# Side-chain preferences of a minibinder against histidine triad nucleotide binding protein

The target was a histidine triad nucleotide binding protein, or possibly one domain of it. Its binding site consisted mostly of loops, with a few helical residues.

Target sequence: MRNTPNPCPFCAKIEDGTAEYVPVYNAVHFVPLNPVTEGHRLFVPDWHARHPNATATSEAMGAAVRWAASHLPDDAEYNLITSNGAAATQTVEHLHVHLVPRRPGDGLLLPWGGPR

Starting sequence of the 87-residue helical minibinder: MLRKILKKEFDKFVKENKIPKKLQEDLKKRSQRLFNWLKRYFKKNPEISEKEQEEILLFILGNFFAGFPSQLVDDPERSKIYKKANQ

Predicted starting complex, target first:
Amino acid sequence: MRNTPNPCPFCAKIEDGTAEYVPVYNAVHFVPLNPVTEGHRLFVPDWHARHPNATATSEAMGAAVRWAASHLPDDAEYNLITSNGAAATQTVEHLHVHLVPRRPGDGLLLPWGGPR
Amino acid sequence: MLRKILKKEFDKFVKENKIPKKLQEDLKKRSQRLFNWLKRYFKKNPEISEKEQEEILLFILGNFFAGFPSQLVDDPERSKIYKKANQ
Repeated sequence: MRNTPNPCPFCAKIEDGTAEYVPVYNAVHFVPLNPVTEGHRLFVPDWHARHPNATATSEAMGAAVRWAASHLPDDAEYNLITSNGAAATQTVEHLHVHLVPRRPGDGLLLPWGGPR
Repeated sequence: MLRKILKKEFDKFVKENKIPKKLQEDLKKRSQRLFNWLKRYFKKNPEISEKEQEEILLFILGNFFAGFPSQLVDDPERSKIYKKANQ
């Protein structure tokens, strides 16, 4: 187990004061360093929480849902994705929810978009 | 003034819930970030009166602090710190 949380990039983003809050939730949001689609945003609890954590997941997911309802068109299409663990491809331990806008032909894969 | 409200609500919450110093530092930093964000929001929305700003701040801080017990339940390390300090 790492002796951190000191080198957490999301904690650093929170501490620099540029992340935006979603009122009513203890979560902030910002654009990831390498967005996969236009409009890709990350929603994270404003404290260093790690999966599994029902409270932190609820705060981040709730913030994402509320933000999307307030800022995206009614017909917007997107995924809300949170990944728990390396098998789910999680690489940053600070719990986060991706909001990933989707468009026809964007080429992004989902777990059920497989063969057959 | 808005900063006085932040201090009063923080001090009240910490005292009433016997929050140990180790957990107070994190809570203070987070509440300060939320407060700074709200000040920027009010600056961008000058139609919000001072009275309304105070009401919004109280509402948001109340929600912020009300979330703390759930955060402890889901965090064994912090829960242990809290319980040890309040044995």

All structures were computed, and every effect reported here rests on a prediction of the interface, not on a measurement. Each candidate carried one binder edit and was compared with the baseline, the best design up to that point.

## 1. Lysine in place of Ser70

Ser70, in binder helix 3, rested against target Thr55 and hydrogen-bonded to it through its own backbone. With lysine, the predicted interaction was essentially unaffected, and the baseline stood. The packing was lost and binder Phe59 gained contact with target Val24, while the backbone bond survived, which may explain the tolerance.

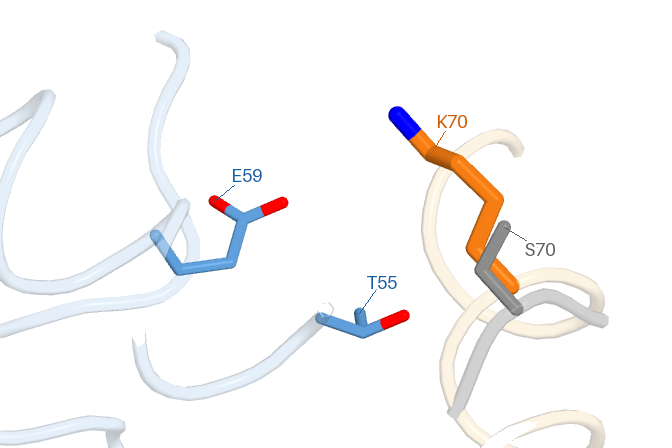
Lysine (orange) in place of Ser70 (gray), with target Thr55 and Glu59 (blue). Only one of the repeated predictions is pictured each time, with dashes for its possible hydrogen bonds; the description keeps to bonds found in a majority of the models.

## 2. Glutamine in place of Phe64

Phe64, in helix 3, lay against target Asn26. For the binder carrying glutamine, modelled association was disfavored relative to the baseline. Glutamine still touched Asn26 and added a hydrogen bond to target Asp46, apparently too little to replace the aromatic ring.

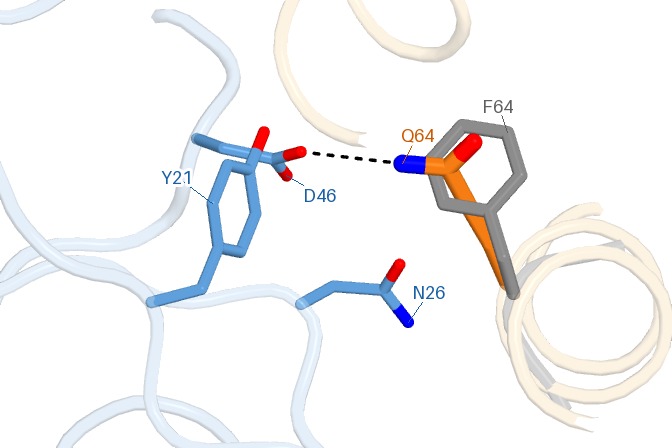
Glutamine in place of Phe64, with target Tyr21, Asn26 and Asp46.

## 3. Serine in place of Asp74

Asp74, in helix 3, packed against target Thr55 and hydrogen-bonded to both its backbone and side chain. The serine candidate was predicted to bind more weakly. Serine bonded to target Asn53 instead, and binder Arg78 reached target Trp47, but losing the hold on Thr55 probably outweighed both.

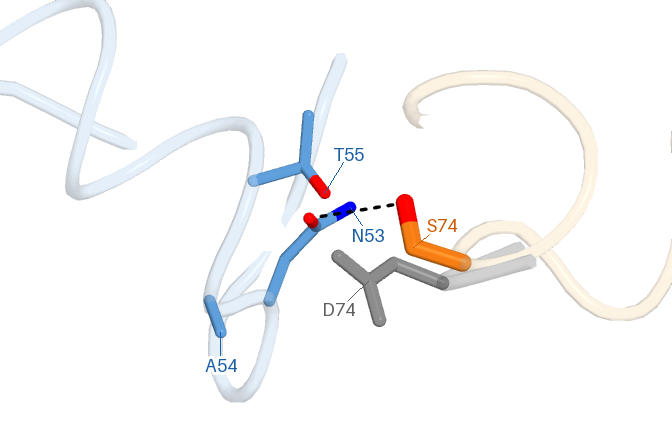
Serine in place of Asp74, with target Asn53, Ala54 and Thr55.

## 4. Methionine in place of Arg30

Arg30, in helix 2, lay against target Asp46 and Trp47 and formed a salt bridge with the aspartate. Introduced into the baseline, methionine produced a large loss in predicted binding. The candidate could not be placed reliably on the target, suggesting that the charge pair helped anchor the binder.

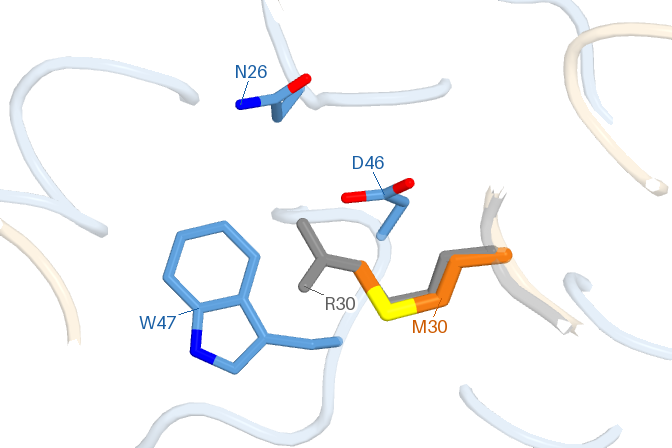
Methionine in place of Arg30, overlaid on the baseline pose, with target Asn26, Asp46 and Trp47.

## 5. Tryptophan in place of Gln71

Gln71, in helix 3, contacted target Trp47. Swapping in tryptophan impaired computed binding. The contact persisted, and binder Asp74 gained hydrogen bonds to target Trp47 and Asn53. However, binder Arg30 and Phe64 lost packing against target Asp46 and Asn26, respectively, and binder Ser70 lost its backbone bond. The bulky ring may have displaced its neighbors.

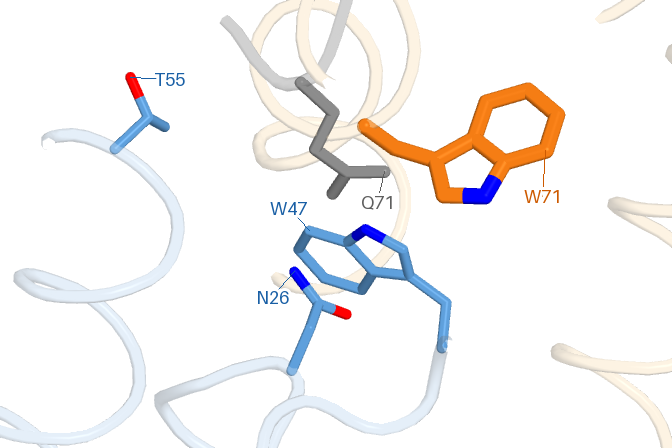
Tryptophan in place of Gln71, with target Asn26, Trp47 and Thr55.

## 6. Glutamine in place of Leu34

Leu34, in helix 2, sat against target Tyr21. With glutamine, the predicted interaction was about the same, so leucine stayed. Glutamine kept that contact and hydrogen-bonded to target Asn26 and Asp46; binder Arg33 also reached Tyr21, while binder Phe64 left Asn26. The gains perhaps only offset that loss and the cost of burying an amide.

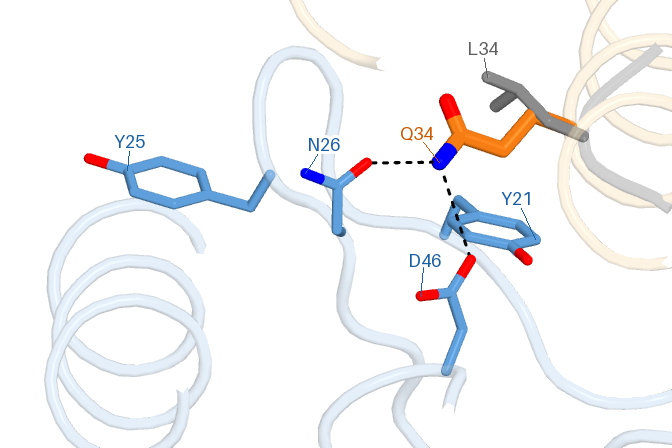
Glutamine in place of Leu34, with target Tyr21, Tyr25, Asn26 and Asp46.

## 7. Serine in place of Phe64

This edit removed the ring that rested on target Asn26. For the binder carrying serine, modelled association was strongly disfavored. Serine hydrogen-bonded to Asn26, and binder Arg33 to the backbone of target Asp46, while binder Asp74 lost its packing against target Thr55. Since serine fared worse than glutamine, side-chain bulk probably mattered here.

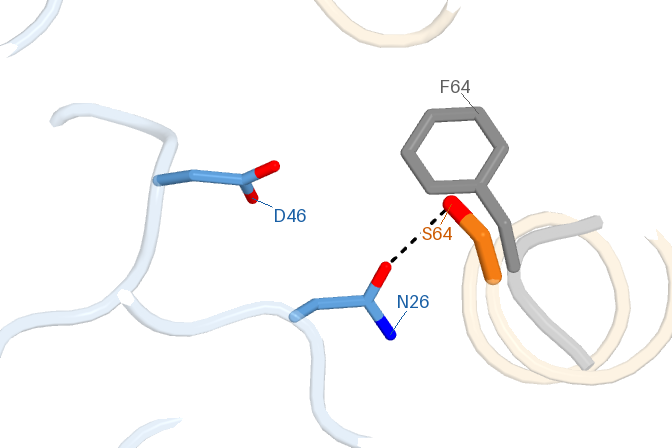
Serine in place of Phe64, with target Asn26 and Asp46.

## 8. Asparagine in place of Asp74

Asparagine offered a neutral counterpart to the aspartate that held target Thr55. This candidate was predicted to bind more weakly than the baseline. It kept a hydrogen bond to Thr55 and engaged target Asn53, but no longer packed against Thr55 or bonded to its backbone. Binder Asn63 also lost its bond to the backbone of target Val24. Both replacements thus pointed to a need for the carboxylate.

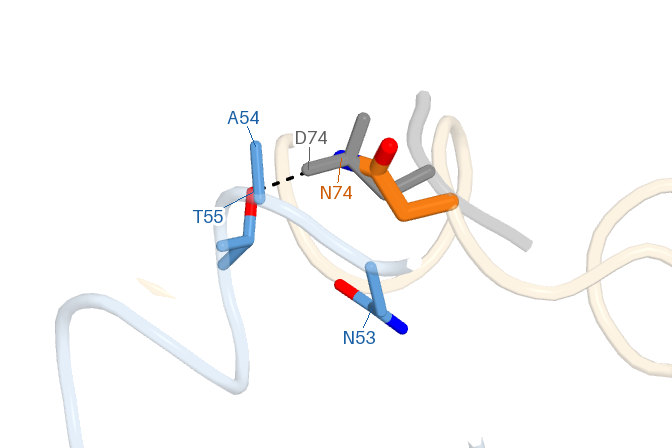
Asparagine in place of Asp74, with target Asn53, Ala54 and Thr55.

## 9. Isoleucine in place of Gln71

A branched, nonpolar side chain replaced the glutamine beside target Trp47. The edit produced a loss in predicted binding. Isoleucine still touched Trp47, but the bond from binder Asn63 to target Val24 disappeared. As tryptophan had also fared poorly, this position seemed to suit a flexible, polar residue.

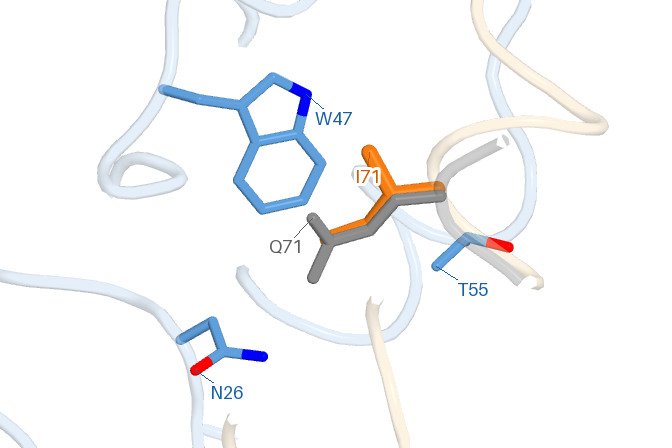
Isoleucine in place of Gln71, with target Asn26, Trp47 and Thr55.

## 10. Leucine in place of Phe59

Phe59, in helix 3, only grazed target Val24. Swapping in leucine did not appreciably alter computed binding, and the starting design remained the baseline. Leucine made no lasting target contact, consistent with a peripheral position that had little to lose.

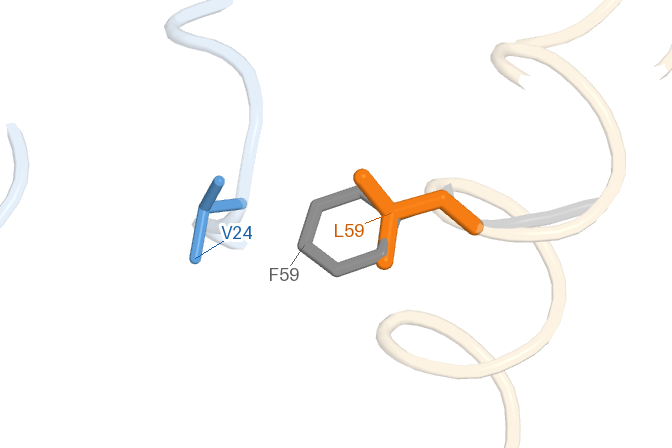
Leucine in place of Phe59, with target Val24.

## 11. Glutamine in place of Tyr41

Tyr41, in helix 2, had no persistent contact with the target. With glutamine, the predicted interaction was favored, and this candidate became the baseline. Glutamine merely brushed target Glu20. A smaller polar group may sit more comfortably beside that acid, although so faint a contact hardly explained the gain.

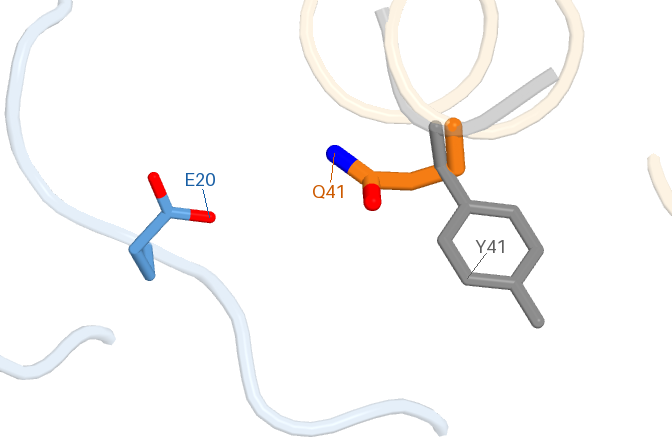
Glutamine in place of Tyr41, with target Glu20.

## 12. Histidine in place of Trp37

Trp37, in helix 2, spread across target Glu20, Tyr21 and Pro23 and hydrogen-bonded to Glu20. For the binder carrying histidine, modelled association was strongly disfavored relative to the new baseline. Histidine reached only Tyr21, and binder Arg40 lost its bond to the backbone of target Gly17. The smaller ring presumably could not span this loop.

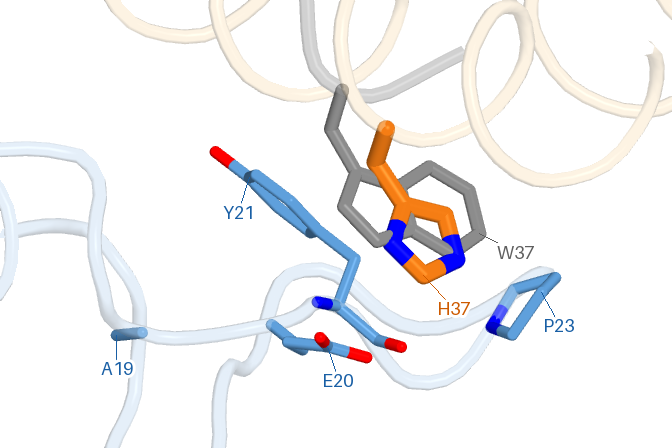
Histidine in place of Trp37, with target Ala19, Glu20, Tyr21 and Pro23.

## 13. Isoleucine in place of Leu72

Leu72, in helix 3, made no sustained target contact. The isoleucine candidate was predicted to bind more tightly, and the edit was carried forward with Gln41. Isoleucine likewise stayed off the target. Binder Phe64 gained a backbone hydrogen bond to target Asn26, while binder Asn63 and Asp74 lost bonds to target Val24 and Asn53, respectively. These exchanges left the gain unexplained, though the helix may have settled differently.

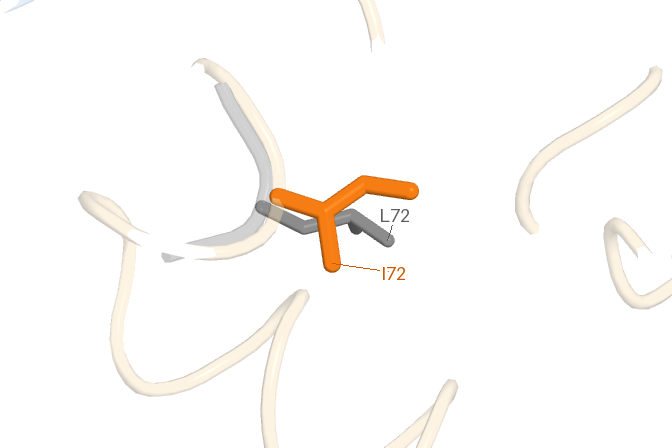
Isoleucine in place of Leu72, with no target residue near enough to be drawn.

## 14. Asparagine in place of Arg30

A short, neutral amide replaced the arginine that paired with target Asp46 and leaned on target Trp47. Introduced into the baseline, it produced a large loss in predicted binding. As with methionine, no dependable bound arrangement emerged. Apparently neither length nor polarity alone could substitute for a long, positively charged side chain.

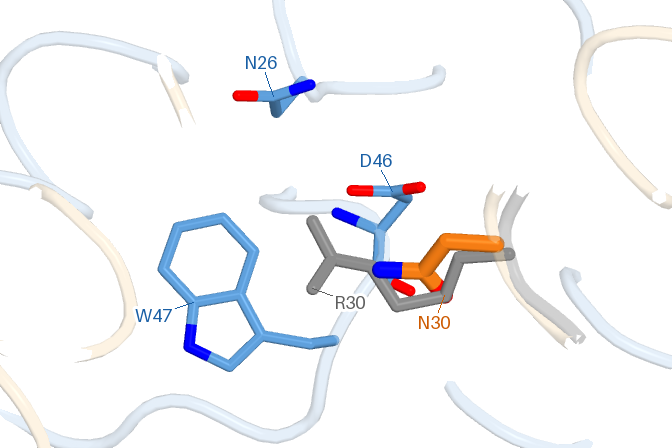
Asparagine in place of Arg30, overlaid on the baseline pose, with target Asn26, Asp46 and Trp47.

## 15. Tyrosine in place of Arg78

In the baseline, Arg78 of helix 4 lay against target Trp47. Swapping in tyrosine boosted computed binding, and the edit was kept. Tyrosine retained the contact, and binder Asp75 gained a hydrogen bond to Trp47. Salt bridges formed from binder Arg33 to target Glu15 and from binder Glu77 to target Arg50. Binder Arg30 lost its packing against target Asp46, and binder Phe64 its backbone bond. Pairing the aromatic rings may have seated helix 4 better.

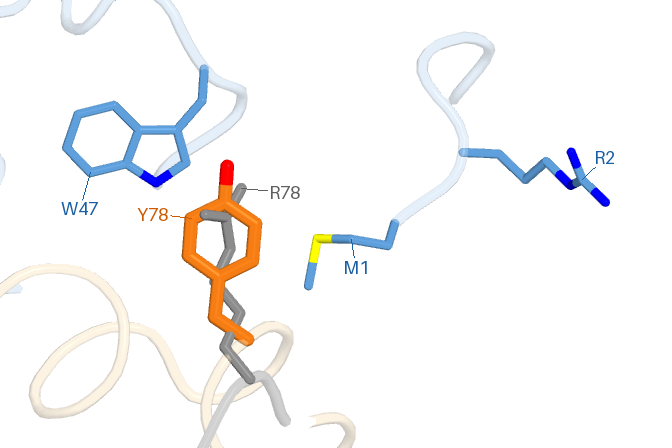
Tyrosine in place of Arg78, with target Met1, Arg2 and Trp47.

## 16. Asparagine in place of Ser70

Ser70 now held target Thr55 only through its backbone hydrogen bond. With asparagine, the predicted interaction was essentially unaffected, so serine stayed. Asparagine kept the bond and added packing against Thr55, while binder Arg33 lost its salt bridge to target Glu15. As with lysine, the backbone seemed to matter more than the side chain.

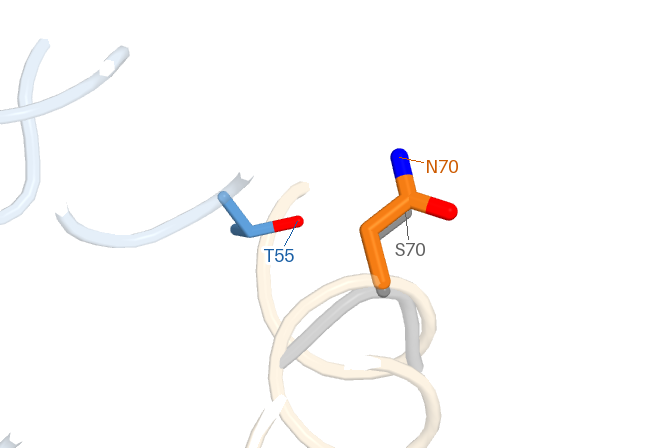
Asparagine in place of Ser70, with target Thr55.

## The best design and what the target favored

The best design combined glutamine in place of Tyr41, isoleucine in place of Leu72 and tyrosine in place of Arg78. Its interface was modelled with confidence, and its predicted binding was far better than that of the starting design.

Final sequence: MLRKILKKEFDKFVKENKIPKKLQEDLKKRSQRLFNWLKRQFKKNPEISEKEQEEILLFILGNFFAGFPSQIVDDPEYSKIYKKANQ

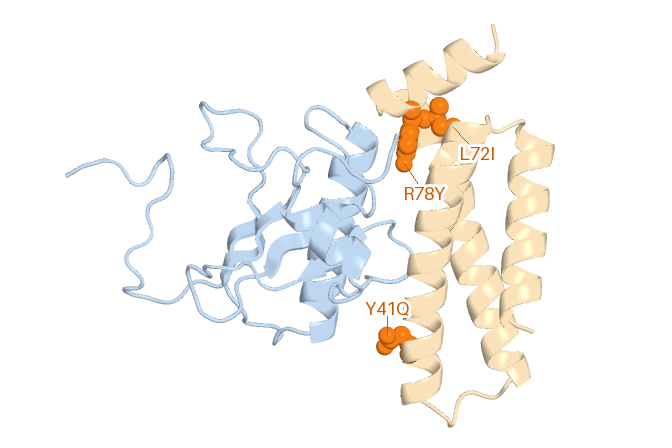
The final complex, with the target pale blue, the binder pale orange and side chains that differ from the start as orange spheres.

The predictions favored an interface carried by four binder residues: a long, positive Arg30 at target Asp46, a broad aromatic Trp37 across target Glu20, Tyr21 and Pro23, a bulky Phe64 against target Asn26, and an acidic Asp74 at target Thr55. Beside target Trp47, they preferred glutamine at binder position 71 and tyrosine at 78. Binder Gln41 and Ile72 helped for less evident reasons, while positions 34, 59 and 70 tolerated the replacements tried.

The predictions argued against neutralizing binder positions 30 or 74, shrinking the aromatic side chains at 37 or 64, and putting a hydrophobic residue at 71. New hydrogen bonds did not make up for replacing Phe64 or Asp74, so the favored approach was to preserve the central contacts and vary the residues around them.